Substitutions in a minibinder against a bacterial acylphosphatase

The target was an acylphosphatase from a Gammaproteobacteria bacterium. Its site comprised an exposed strand edge and a neighbouring helical surface, where hydrophobic residues lay among charged ones.

Target sequence: MTDAKKTARFIIHGRVQGVFFRDTARQVARRLNIKGSAINLLDGTVEIVAEGTPEAVKKFQSWLMIGPDMATVEKVEVVGIEYHLEFKDFKIG

Starting binder, 67 residues: QKKTVVINLTKKARRLIKKGKKKLEKEAKRLGLSPDEYMEASIEMLKELAKKSKDPSLDVDRIMKAL

This is the structural model for those sequences.
């Protein structure tokens, strides 16, 4: 086929804000050549959008289930996105 | 068409991950793992926990195929 690119959106629940989740996620994403974003939402969750090869996105999801040392992940909502958003970097908001 | 998969981690699953993270941190320090090696070991740890616990919520490969 064409480009092997996958985009997925994750909503991470638990003790996930105030524990360096977004910054650590950016570091991991850069190692995996993933573009996207990590945003703290007002309800206490973290929204992660990740675009990269299917294998890289799968690895990233595995890491998101674990999180940084001080985080406790309790629930992850995952939505596959069928279109490419053409992110240029991995941003924090 | 969008599909949403919800992965709820039980108390047992969270405890297993926490213990695994502590064990991995000790081993990574002793062996001098690079950041890439540490990341890969973390992912492998989750795969092994999924297999041993038989908890489908930890099986990332199966979850990604369902999307």
């Amino acid at each position: 086929m064409t480009d092997a690119k996958k985009t997925a959106r994750f909503i991470i629940h638990g003790r996930v804000q105030g524990v360096f989740f977004r910054d650590t996620a950016r570091q991991v994403a850069r190692r995996l050549n993933i573009k996207g974003s990590a945003i703290n939402l007002l309800d206490g969750t973290v929204e992660i959008v990740a675009e990269g090869t299917p294998e890289a996105v799968k690895k990233f999801q595995s890491w998101l289930m674990i999180g940084p040392d001080m985080a406790t992940v309790e629930k992850v909502e995952v939505v596959g996105i069928e279109y490419h958003l053409e992110f240029k970097d991995f941003k924090i908001g | 068409q969008k599909k949403t998969v919800v992965i709820n981690l039980t108390k047992k699953a969270r405890r297993l991950i926490k213990k695994g993270k502590k064990k991995l941190e000790k081993e990574a320090k002793r062996l001098g793992l690079s950041p890439d090696e540490y990341m890969e070991a973390s992912i492998e740890m989750l795969k092994e926990l999924a297999k041993k616990s038989k908890d489908p919520s930890l099986d990332v490969d199966r979850i990604m195929k369902a999307l």

The binder paired its strand with the target's through backbone hydrogen bonds and set three helices against the adjoining surface. Each mutant was made from the best design so far, the parent, and compared with it. All structures, and all gains, losses and neutral effects, were computed rather than measured.

I to S at position 43 appeared to compromise predicted binding. In the binder's second helix, I43 had rested against target K59 and S62, whereas serine only grazed S62. The small polar side chain probably left bare a surface that isoleucine had covered.

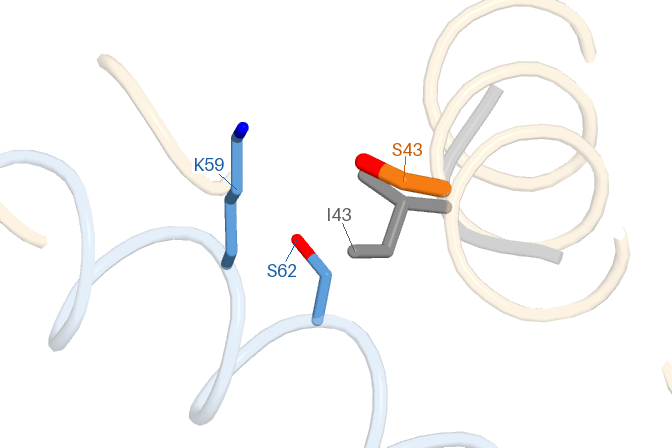
I to S at position 43 beside target K59 and S62, with the old side chain gray, the new one orange and target residues blue. Only one of the repeated predictions is pictured each time, with dashes for its possible hydrogen bonds; only those that persist from model to model count as bonds in the text.

The next substitution was V to T at position 60, and the modelled hold on the target was neither tighter nor looser. This third-helix valine had touched target K58, Q61 and S62. Threonine kept only S62, adding a hydrogen bond to it, and binder D61 stopped packing against target K58. The new bond may have offset the lost packing.

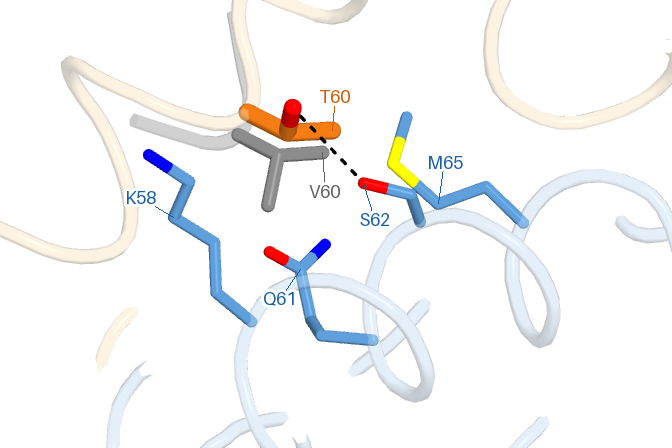
V to T at position 60, with target K58, Q61, S62 and M65.

With V to F at position 5 and L to E at position 9, the target was predicted to be held far more weakly. In the parent's strand, V5 had made a backbone hydrogen bond with target V78, and L9 had made one with target E74 while packing against V73 and E74. The mutant could not be placed reliably. A glutamate beside the acidic E74, or a bulky ring at position 5, could have upset the pairing.

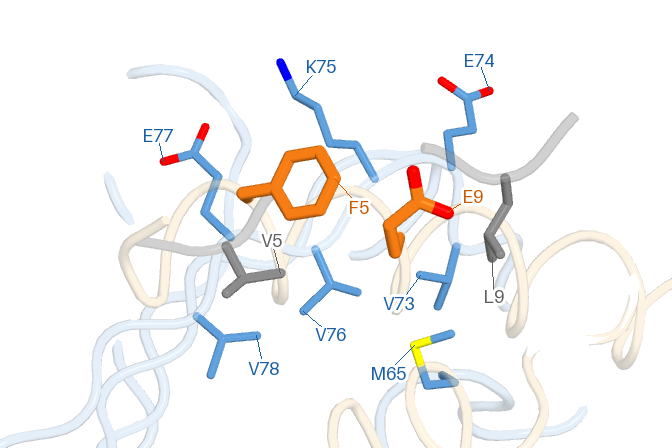
V to F at position 5 and L to E at position 9, laid onto the parent's pose beside target M65 and V73 through V78.

Given P to A at position 35, binding was expected to be about unaltered. The second-helix proline had leaned on target R31, which alanine hardly reached, so that contact seemed to contribute little.

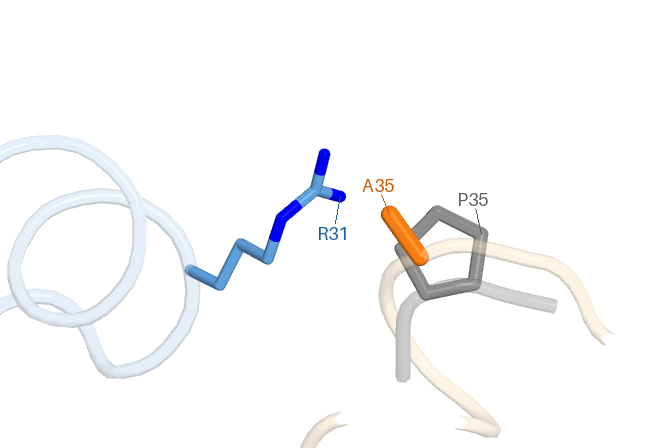
P to A at position 35, with target R31.

When the binder carried Q to S at position 1 and I to V at position 7, its predicted affinity rose. Q1 had only brushed target E82, and serine made no lasting contact. In the strand, V7 kept the backbone hydrogen bond to target V76 but, in this model, lacked isoleucine's packing there. The contacts did not explain the gain, and neither substitution was tested alone. Both were carried forward in the new parent.

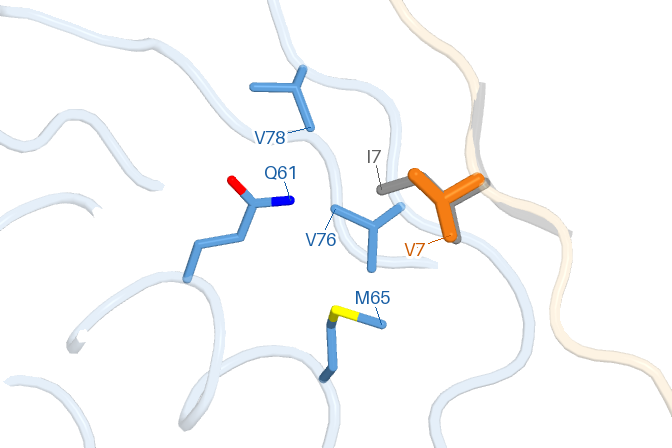
I to V at position 7, with target Q61, M65, V76 and V78.

With K to H at position 3 introduced, computed affinity held steady. Either residue, at the start of the binder's strand, merely skimmed target V78, V79 and G80. Binder S1 gained a backbone hydrogen bond to target E82, while binder K2 and M64 lost their packing against target V79 and Q61 respectively, perhaps an even trade.

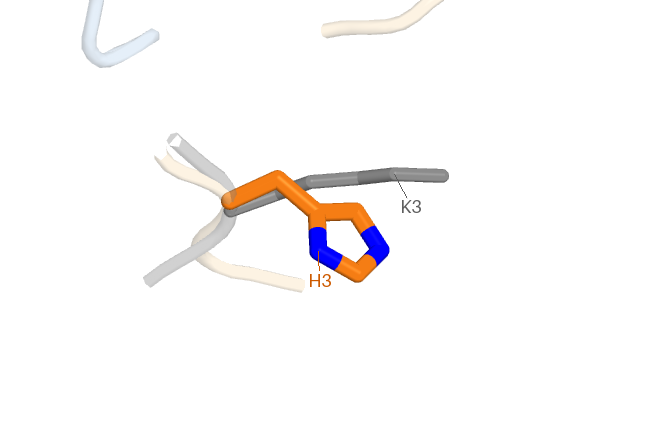
K to H at position 3, with no target residue near enough to draw.

K to R at position 2 appeared neutral in the prediction. Both long side chains lay against target V79 from the binder's opening loop. Arginine also came near the positive charge of target R9, at no evident net cost.

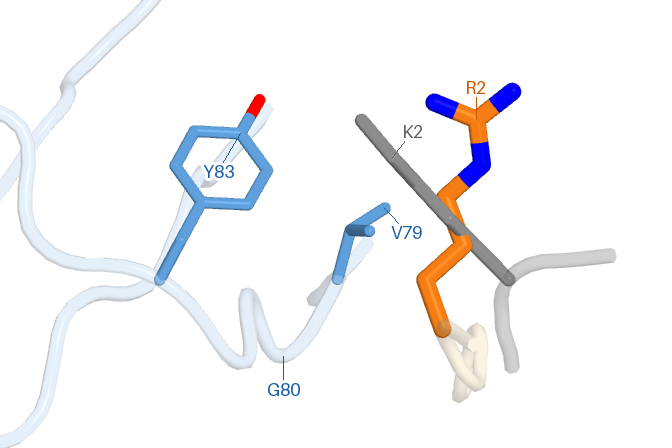
K to R at position 2, with target V79, G80 and Y83.

The next mutant combined K to V at position 2 with L to N at position 9, and its modelled hold was far looser. V2 only grazed target V79 and G80. N9 kept the backbone bond and packing with target E74 but lost V73, and binder L46 came away from target I66. Losing leucine's hydrophobic contact was a plausible cause, though position 2 could have contributed.

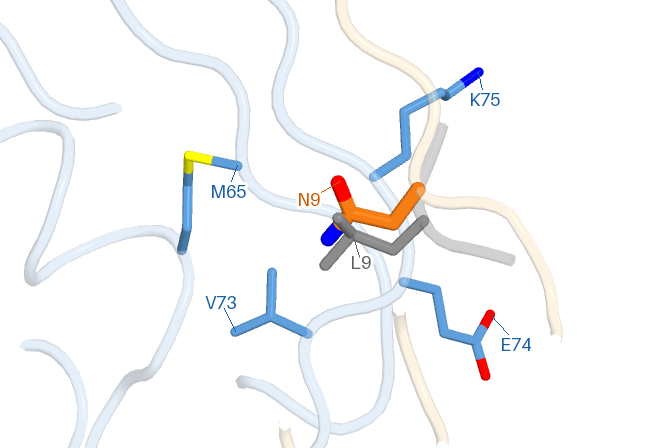
L to N at position 9, with target M65, V73, E74 and K75.

With V to T at position 6 and Y to Q at position 38, the target was predicted to be held about as tightly. In the strand, threonine kept valine's contact with target K75 but not E77. In the second helix, glutamine gave up tyrosine's hydrogen bond to target D69 and found no steady partner. Neither lost contact seemed essential.

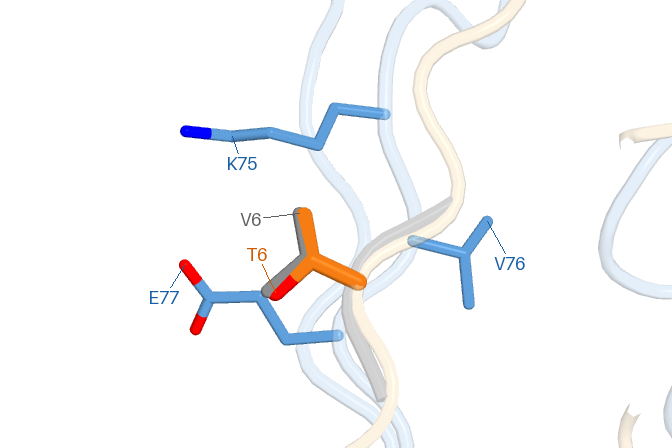
V to T at position 6, with target K75, V76 and E77.

Given M to Q at position 64, binding was expected to improve. The third-helix methionine had packed against target K6, K58 and Q61, all polar residues. Glutamine stayed against K58 and formed hydrogen bonds with K6 and Q61. Its amide probably suited these neighbours better while offering similar reach. This mutant became the parent.

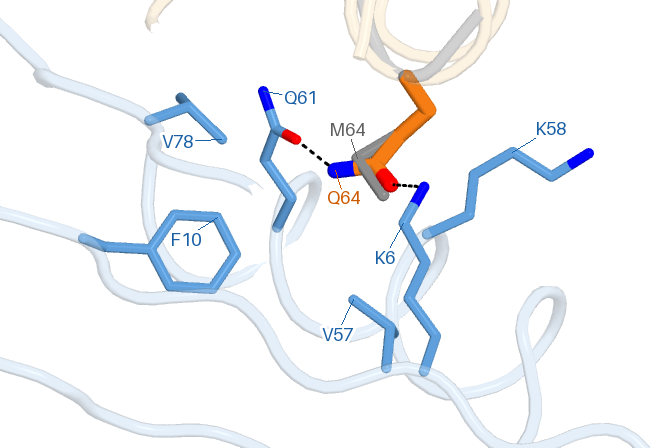
M to Q at position 64, with target residues including K6, K58 and Q61.

When the binder carried K to R at position 2 and I to F at position 17, its predicted affinity fell sharply. Position 2 still only brushed target G80, and F17, in the first helix, met target I66 as isoleucine had. Binder L58 and I63 gained contacts with target M65 and V78 respectively, while binder V7 lost the packing against target V76 that it showed in this parent. Since arginine alone had been neutral earlier, the likelier cause was the larger ring shifting the binder's fit.

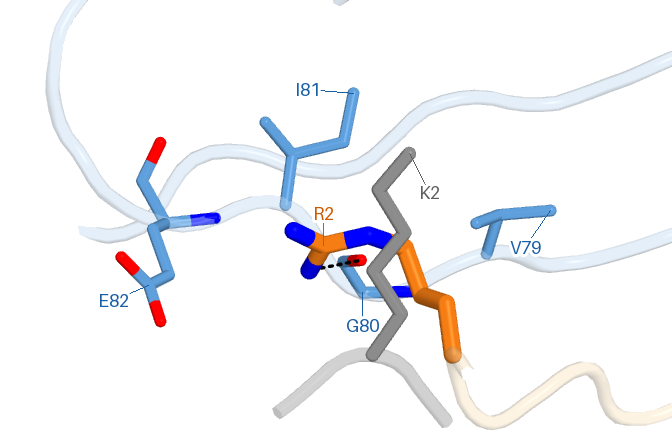
K to R at position 2, with target V79, G80, I81 and E82.

With V to Y at position 60 introduced, computed affinity fell steeply. Valine had fitted against target K58, Q61 and S62, but tyrosine scarcely met S62. Binder D61 lost its salt bridge to target K58, binder Q64 its hydrogen bond to target K6, and binder V7 its packing against target V76. As the valine-sized threonine had been tolerated, tyrosine was probably too large for the third helix to sit as before.

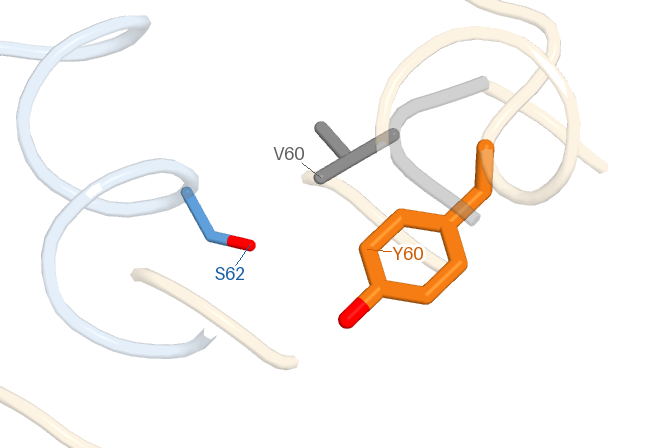
V to Y at position 60 near target S62, with the parent laid onto the mutant's pose.

V to A at position 5 with L to S at position 9 appeared to compromise predicted binding severely. No trustworthy pose emerged, so the fate of the backbone bonds to target V78 and E74 was unknown. Alanine favors strands less than valine does, and serine lacks the hydrophobic bulk that leucine had set against target V73, so either could have loosened the pairing.

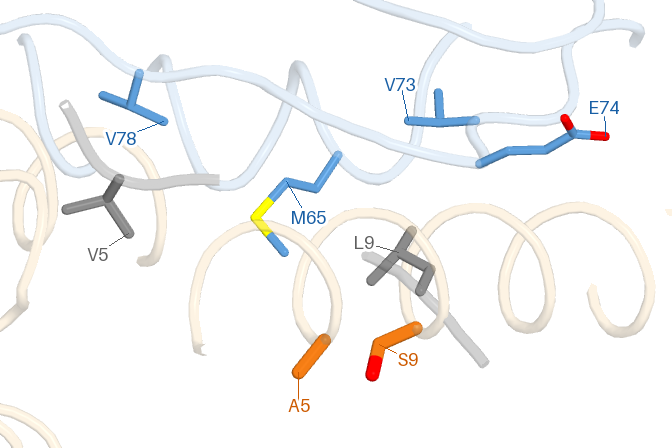
V to A at position 5 and L to S at position 9, laid onto the parent's pose beside target M65, V73, E74 and V78.

The next mutant combined K to N at position 2 with S to A at position 57, and its modelled hold was tighter. In this parent K2 had only skimmed target G80, whereas asparagine settled against V79 and G80. Position 57, also in a loop, remained at the fringe of target M65. The added packing may have helped, but an effect of alanine could not be excluded. Both substitutions passed into the new parent.

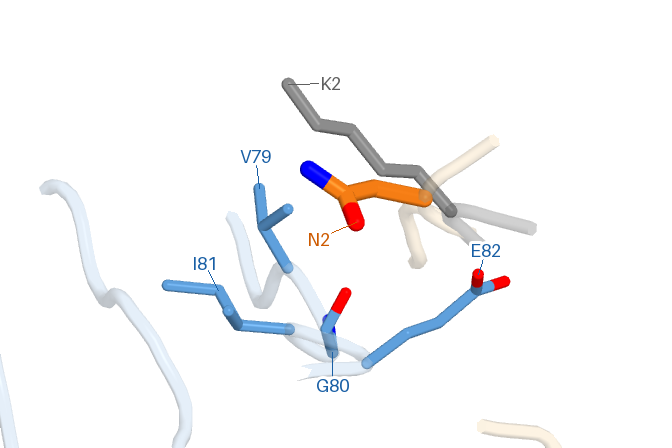
K to N at position 2, with target V79, G80, I81 and E82.

With P to K at position 35, the target was predicted to be held about equally tightly. Lysine traded proline's packing against target R31 for glancing contact with Q27 and R31. Like alanine earlier, it suggested a tolerant position.

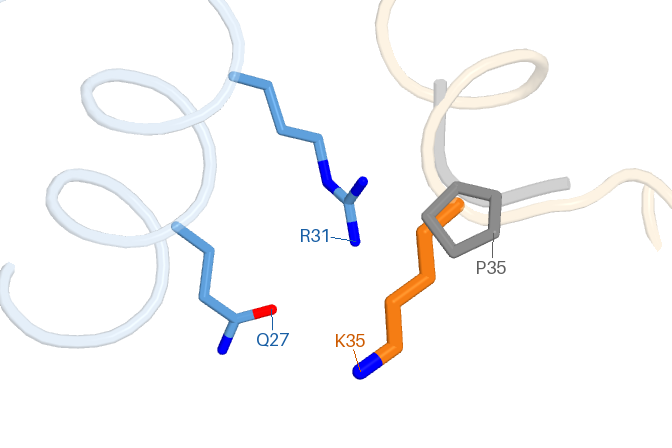
P to K at position 35, with target Q27 and R31.

Given E to K at position 25 and S to A at position 42, binding was expected to be essentially unaltered. In the first helix, E25 had placed a negative charge near target D69, and lysine instead packed against D69 and formed a salt bridge. In the second helix, A42 kept serine's faint contact with target I66 but not W63. The pair brought no clear gain, possibly because water competes with surface salt bridges.

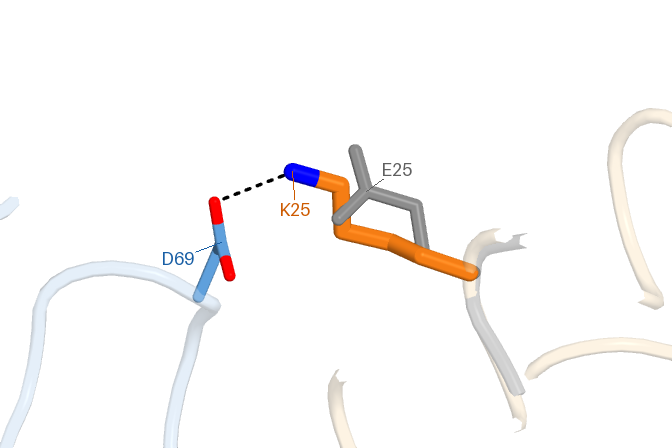
E to K at position 25, with target D69.

When the binder carried N to V at position 8 and P to K at position 35, its predicted affinity held steady. In the strand, valine lay against target K75 as asparagine had, and this time K35 preserved the packing against target R31. Both positions thus kept their partners despite the change in chemistry.

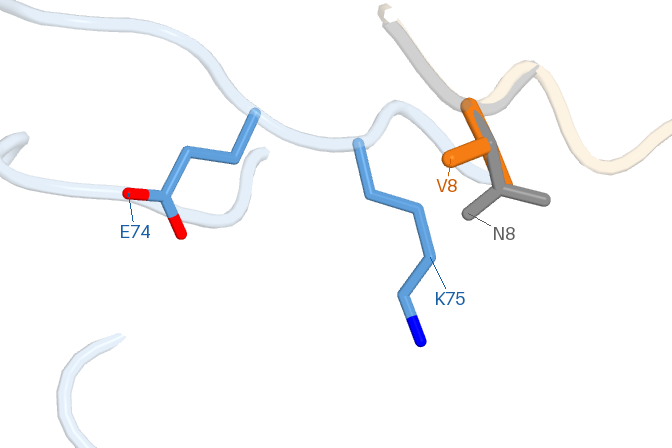
N to V at position 8, with target E74 and K75.

With N to V at position 8 and E to K at position 25 introduced, computed affinity stayed about level. V8 again met target K75, and K25 again replaced a like-charge pairing with a salt bridge to target D69. A better-looking contact once more failed to displace the parent.

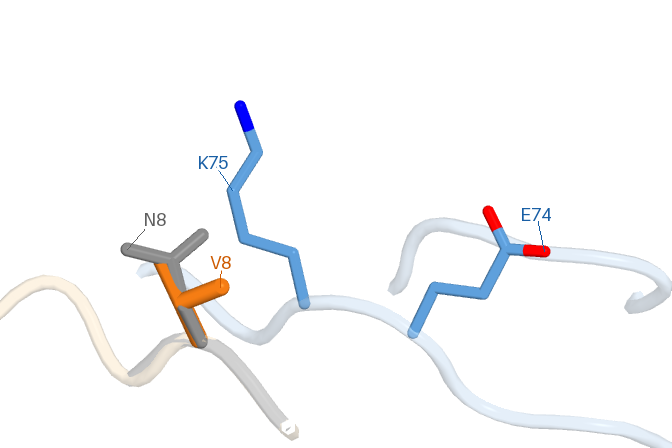
N to V at position 8, beside target E74 and K75.

The best design carried Q to S at position 1, K to N at position 2, I to V at position 7, S to A at position 57 and M to Q at position 64. It was predicted to bind far better than the starting binder, with a confidently modelled interface.

Final binder: SNKTVVVNLTKKARRLIKKGKKKLEKEAKRLGLSPDEYMEASIEMLKELAKKSKDPALDVDRIQKAL

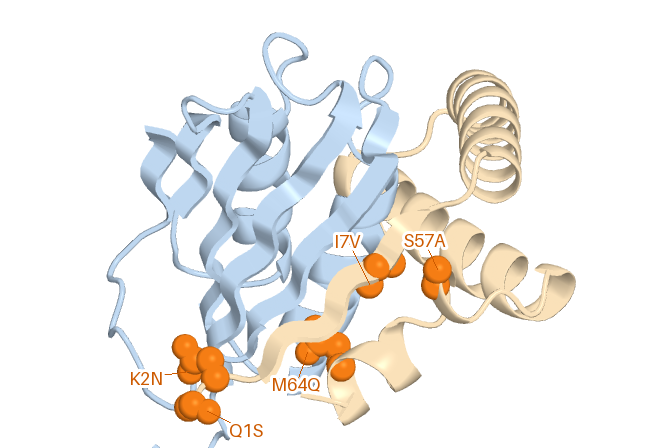
The final complex, with the target pale blue, the binder pale orange and side chains that differ from the start as orange spheres.

Overall, the predictions favored a binder strand paired with the target from E74 to G80, with valines at binder positions 5 and 7 and leucine at 9 against target V73. Every mutant with a polar or charged residue at 9 fared far worse, although each carried a second substitution. On the helices, they favored hydrophobic bulk at binder position 43 against target K59 and S62, a small branched residue at 60, and glutamine at 64 to bond with target K6 and Q61. Serine at 1 with valine at 7, and asparagine at 2 with alanine at 57, were supported only as pairs.

Binder M39, M45 and L46 covered hydrophobic target residues, K21 bonded to the target's backbone, and D36, E40 and D61 formed salt bridges with target R31, K59 and K58, though none of these was varied. Binder positions 3, 6, 8, 25, 35, 38 and 42 tolerated what was tried. The predictions argued against shrinking position 43 to serine, disturbing the hydrophobic residues at 5 and 9, or placing an aromatic ring at 60 and probably at 17.